Client: The target is LptA, a lipopolysaccharide export system protein from Pasteurellaceae: MKLVSNKILFLATMVLASSSAFALKDDVNQPINIVSDNQSLDMEKSVVTFTDNVVITQGSIVIKANKVVITRPAEKSGKKETVEAFGTPVTFHQQLDNGKPVDGKANKVHYDLGNEFLTLTNNAELKQLDSKINGSVITYDVKKQQLKANGNGKSRVTTVLIPSQLQQAKGK

The starting antibody Fv, with each chain numbered sequentially: VH: DVQLQESGPSLVKPSQTLSLTCSVTGDSIKSGLWSWIRKFPGNRLEYMGYVGGKKDTYYNPSLKSRISITRDTSKNQYYLDLNSVTTEDTATYYCANELLDYWGQGTLVTVSA VL: DIVLTQSPATLSVTPGNSVSLSCRASQSIEPHLHWYQQKSHESPRLLIKYADTLESGIPSRFRGRGRGTRFRLSINSVETEDFGMYFCQQSFNQPLTFGGGTKLEIK

Consultant: All structures and binding effects here are computed predictions, not measurements.

Client: Heavy E98 rests against target F86. Is the heavy E98->W mutant a poorer binder than the starting design, our reference?

Consultant: Yes, it is predicted to be much poorer, with no reliable binding pose. Tryptophan may be too bulky here, or the acid may matter.

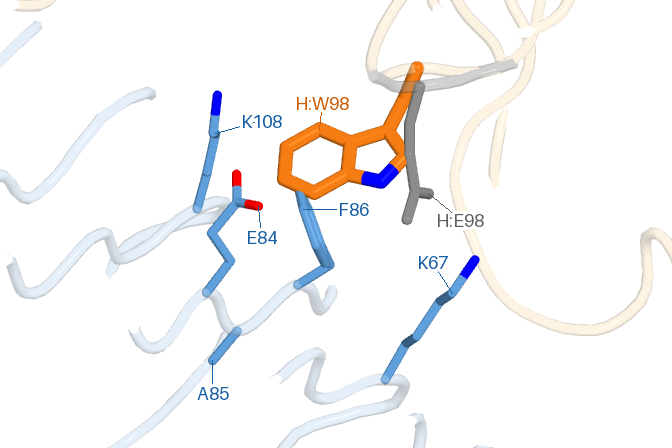
Heavy E98->W overlaid on the reference pose near target K67, E84 and F86, with the old side chain gray, the new orange and target residues blue. In every panel, a dashed line is a polar contact in that particular model; the text goes by what most predictions agree on, which may be fewer bonds.

Client: Heavy K54 has no steady contact, while light N93 touches target V137 and hydrogen-bonds to S136 and the G151 backbone. Does heavy K54->M + light N93->M leave affinity intact?

Consultant: No, predicted affinity drops sharply, and the pose is uncertain. Methionine cannot make asparagine's hydrogen bonds, a plausible but unisolated cause.

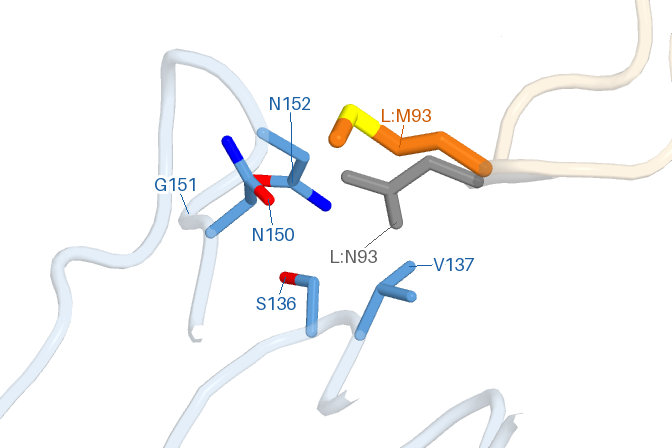
Light N93->M beside target S136, V137 and G151.

Client: Light E30 lies against target F117. Is light E30->D + light N93->S, again replacing the S136 partner, neutral?

Consultant: No, it is modelled as highly detrimental, without a dependable pose. Both side chains are shorter and may fall short of their partners.

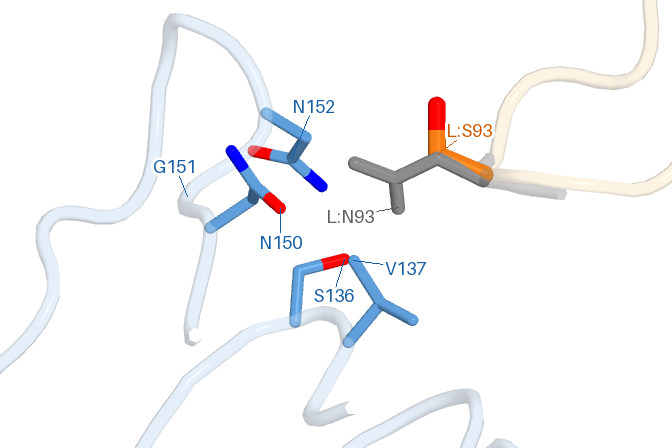
Light N93->S overlaid on the reference pose near target S136, V137 and G151.

Client: Would heavy E98->W + light E30->W, at the contacts with target F86 and F117, tighten or loosen the grip?

Consultant: Loosen it greatly, the predictions say, leaving no trustworthy pose. Heavy E98->W does that alone, so we learn little about light position 30.

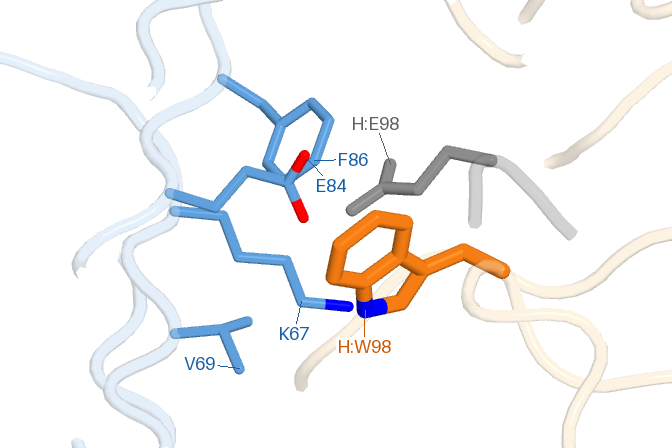
Heavy E98->W near target K67, V69, E84 and F86.

Client: Heavy D27 forms a salt bridge with target K67, light S56 touches K45, and light F92 covers V137 and T139. Is heavy D27->E + light S56->A + light F92->L predicted to bind more strongly?

Consultant: No, it appears far weaker, with no convincing pose. Leucine may cover that patch less well than a ring, but any of the three could be responsible.

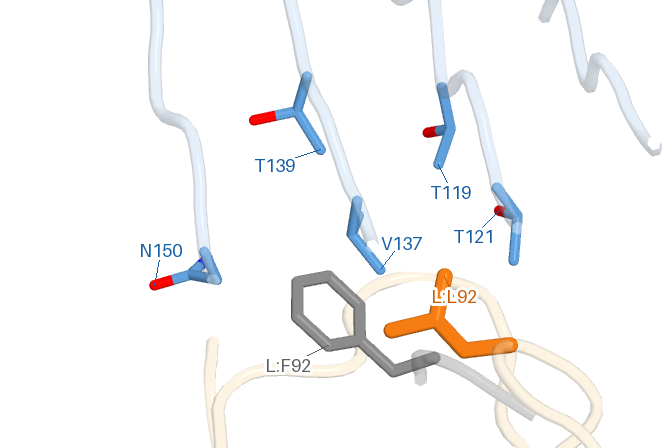
Light F92->L beside target V137 and T139.

Client: Heavy D56 touches target T88 and hydrogen-bonds to N107, and heavy L99 leans on F86. Does heavy D56->G + heavy L99->K weaken or strengthen binding?

Consultant: It weakens predicted binding severely, and the pose is unresolved. Glycine removes a hydrogen-bonding group and lysine puts charge at a hydrophobic contact. Either could hurt.

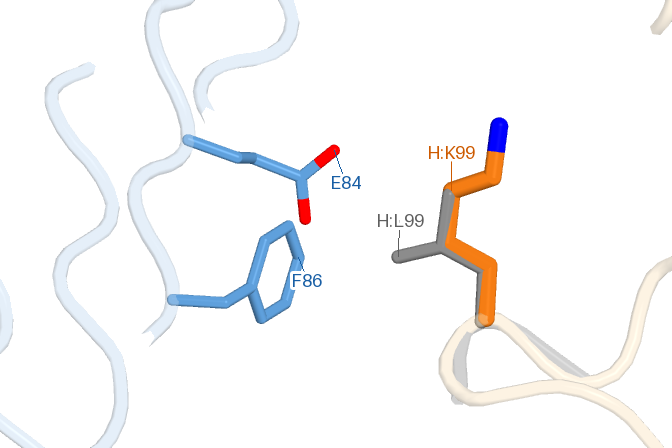
Heavy L99->K overlaid on the reference pose near target E84 and F86.

Client: Heavy S31 grazes target T51 and D52, heavy Y50 hydrogen-bonds to N122, and light E30 meets F117. Is heavy S31->I + heavy Y50->F + light E30->M a poorer binder?

Consultant: Yes, much poorer in the prediction, with no reliable pose. All three lose polar groups, including the hydroxyl available to N122, but their effects cannot be separated.

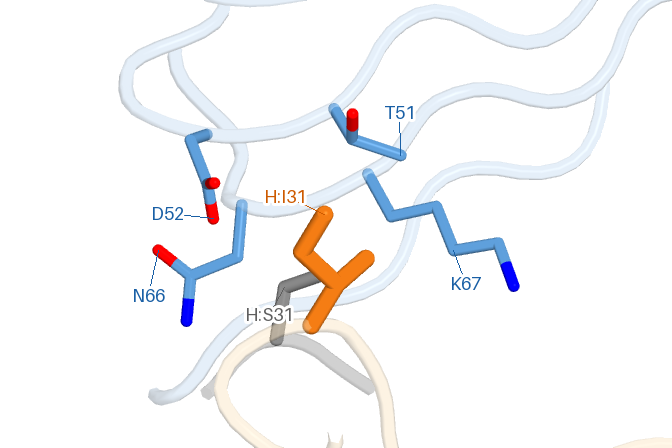
Heavy S31->I overlaid on the reference pose near target T51 and D52.

Client: Neither heavy L33 nor heavy Y58 has a steady contact. Does heavy L33->M + heavy Y58->D leave affinity intact?

Consultant: Predicted affinity actually increases, making this the reference. Heavy M33 reaches target F86 and N107, and heavy D58 forms a salt bridge with K154. Flexible packing and charge pairing may both contribute.

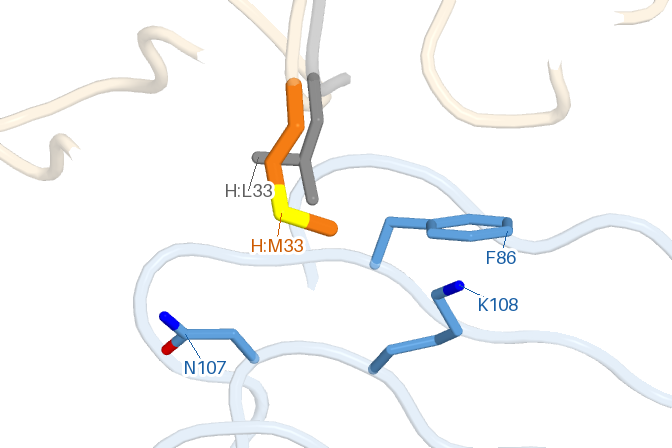
Heavy L33->M beside target F86 and N107.

Client: Heavy G52 also lacks a steady contact. Is heavy G52->M neutral?

Consultant: No, it is predicted to be beneficial and becomes the reference. Methionine settles against target F86, G87, T88 and N107, probably filling space that glycine leaves empty.

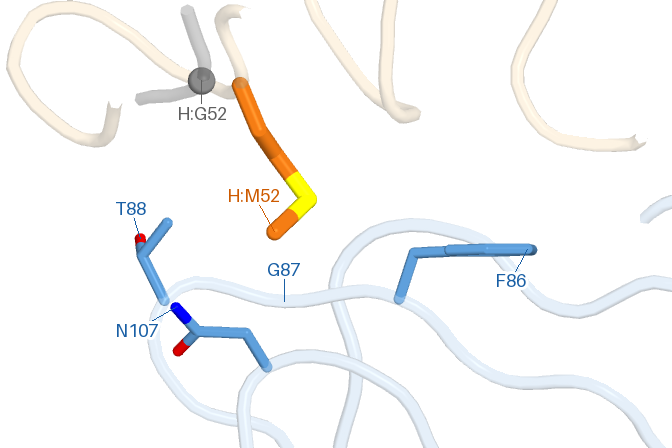
Heavy G52->M beside target F86, G87, T88 and N107.

Client: Heavy D58 pairs with target K154, and light Y50 contacts E84 and H110, hydrogen-bonding to E84. Would heavy D58->Y + light Y50->M tighten or loosen the grip?

Consultant: Loosen it greatly in the model, with no credible pose. The starting design holds a pose with heavy Y58, so suspicion falls on losing light Y50's ring and hydroxyl, though the missing salt bridge may contribute.

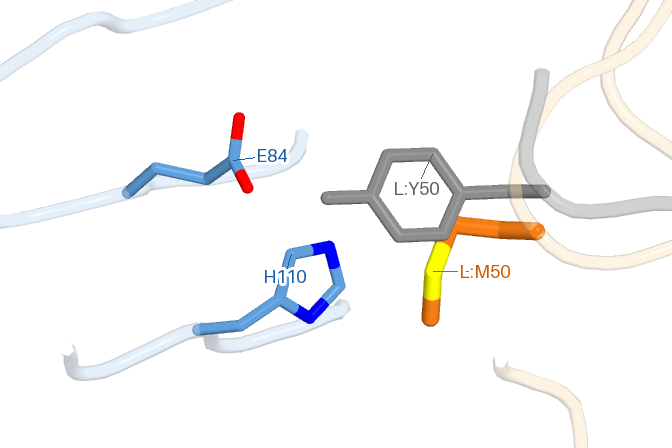
Light Y50->M beside target E84 and H110.

Client: In this reference, light E30 only brushes target F117. Is light E30->I predicted to bind more strongly?

Consultant: No, it appears comparable, so the reference stays. Isoleucine contacts target F117 and T139, and heavy D101 gains a salt bridge with K45. The contacts don't explain why no gain follows.

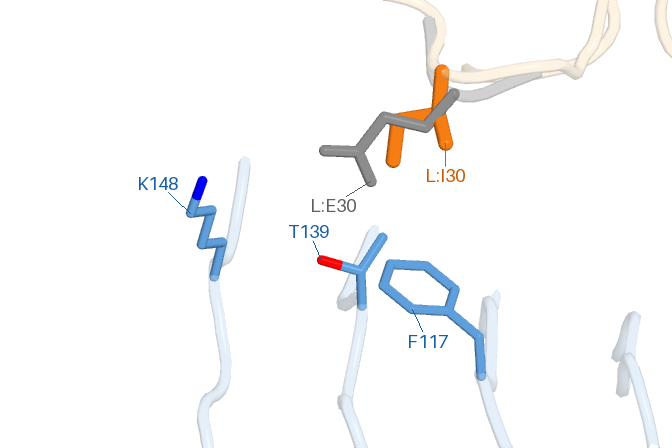
Light E30->I near target F117 and T139.

Client: Heavy Y50 hydrogen-bonds to target N122, light N93 to S136 and G151, and the light Q94 backbone to N152. Does heavy Y50->W + light N93->D + light Q94->Y weaken or strengthen binding?

Consultant: It strengthens predicted binding, giving a new reference. Heavy W50 meets target T88, light D93 hydrogen-bonds to S136 and N152 while still touching V137, and light Y94 lies against T121 and N122. Heavy S31 gains contact with T51, and heavy G32 and D56 hydrogen-bond to N66 and T88, though heavy M52 loses N107. The rings plausibly add packing while aspartate preserves asparagine's reach, but no change earns credit alone.

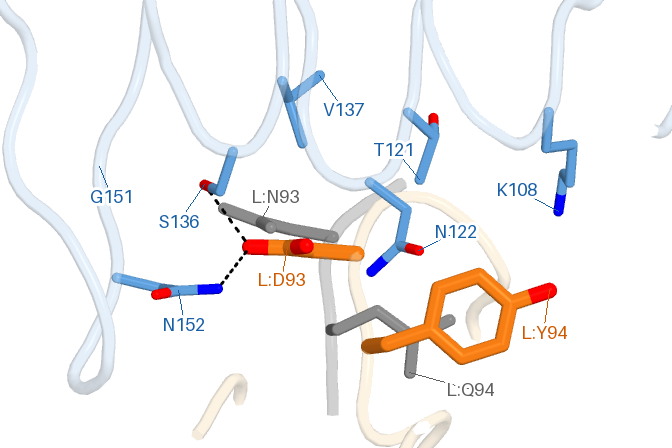
Light N93->D + light Q94->Y near target T121, N122, S136, V137 and N152.

Client: Heavy S31 now touches target T51 and N66, and light Y94 covers T121 and N122. Is heavy S31->L + light Y94->N a poorer binder?

Consultant: Yes, predicted to be far poorer. Heavy L31 adds target D52, but light N94 only skims N122 and N152. Heavy G32, W50 and D58 lose their links to N66, T88 and N122. Added bulk or the missing ring may shift the fit.

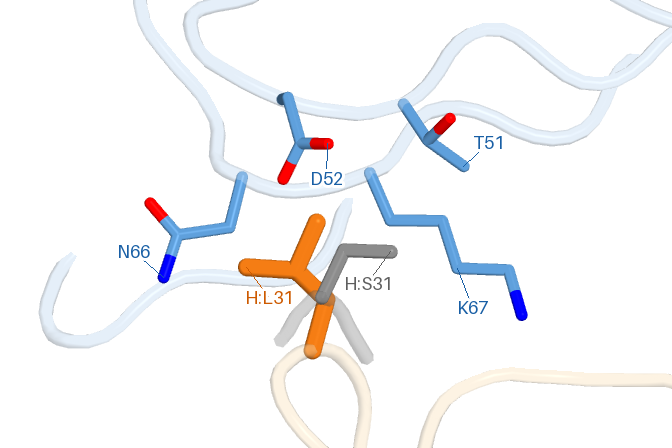
Heavy S31->L beside target T51, D52 and N66.

Client: Light K49 grazes target T71, light S56 touches K45 and hydrogen-bonds to the E44 backbone, and light Y94 covers T121 and N122. Does light K49->H + light S56->N + light Y94->L leave affinity intact?

Consultant: No, predicted affinity falls steeply. Light H49 contacts target T71, light N56 bonds to the K45 and R72 backbones, and light L94 keeps N122 and bonds to K154 but loses T121. Heavy D1 nears the like-charged E44, while heavy G32 and W50 again lose their contacts. The new bonds seem not to offset that rearrangement.

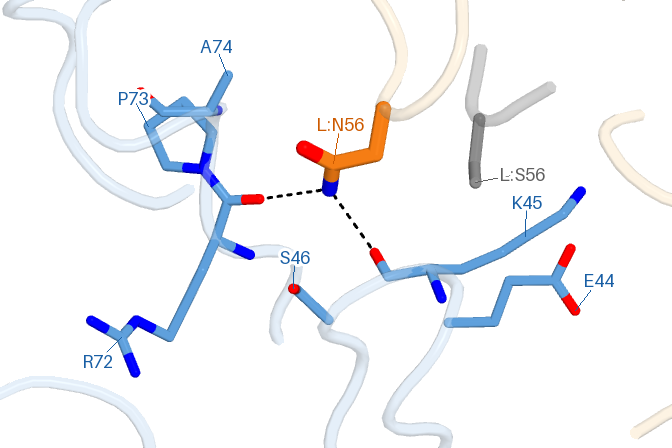
Light S56->N near target E44, K45 and R72.

Client: Heavy K30 touches target D52, heavy W50 touches T88, and light Y94 touches T121 and N122. Is heavy K30->H + heavy W50->V + light Y94->H neutral?

Consultant: No, it is predicted to be very detrimental. Both histidines make only glancing contact and heavy V50 has no steady partner. Heavy M52 loses target F86, and heavy G32 loses N66. The smaller side chains at heavy 50 and light 94 probably leave gaps.

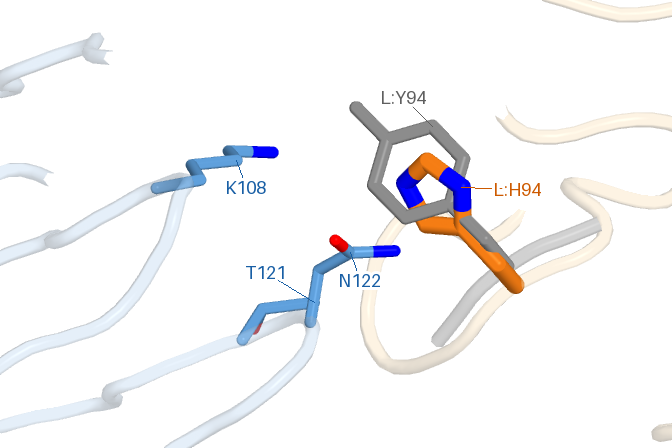
Light Y94->H near target K108, T121 and N122.

Client: Which design is best overall?

Consultant: The one carrying heavy L33->M + heavy Y50->W + heavy G52->M + heavy Y58->D + light N93->D + light Q94->Y, predicted to bind far better than the start: VH: DVQLQESGPSLVKPSQTLSLTCSVTGDSIKSGMWSWIRKFPGNRLEYMGWVMGKKDTDYNPSLKSRISITRDTSKNQYYLDLNSVTTEDTATYYCANELLDYWGQGTLVTVSA VL: DIVLTQSPATLSVTPGNSVSLSCRASQSIEPHLHWYQQKSHESPRLLIKYADTLESGIPSRFRGRGRGTRFRLSINSVETEDFGMYFCQQSFDYPLTFGGGTKLEIK

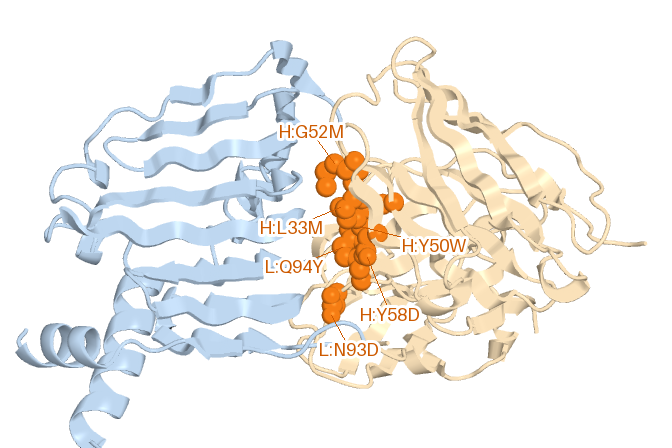
The final complex, with the target pale blue, the binder pale orange and side chains differing from the start as orange spheres.

Client: What does this target want from a binder?

Consultant: The predictions favor flexible hydrophobic packing around target F86, from heavy M33, L99 and especially M52, whose benefit is isolated. They favor acids facing target lysines: heavy D27 and E98 at K67, heavy D58 at K154, and light D52 and E55 at K79 and K45.

Aromatics suit heavy 50 at target T88, light 50 at E84 and H110, light 92 at V137 and T139, and light 94 at T121 and N122. Light H32 holds T119, and light 93 appears to want asparagine or aspartate for S136. Light 30 accepts isoleucine without gain.

Avoid tryptophan at heavy 98. Be wary of enlarging heavy S31, putting charge at heavy 99 or replacing those aromatics with smaller residues, though these warnings rest on combined changes.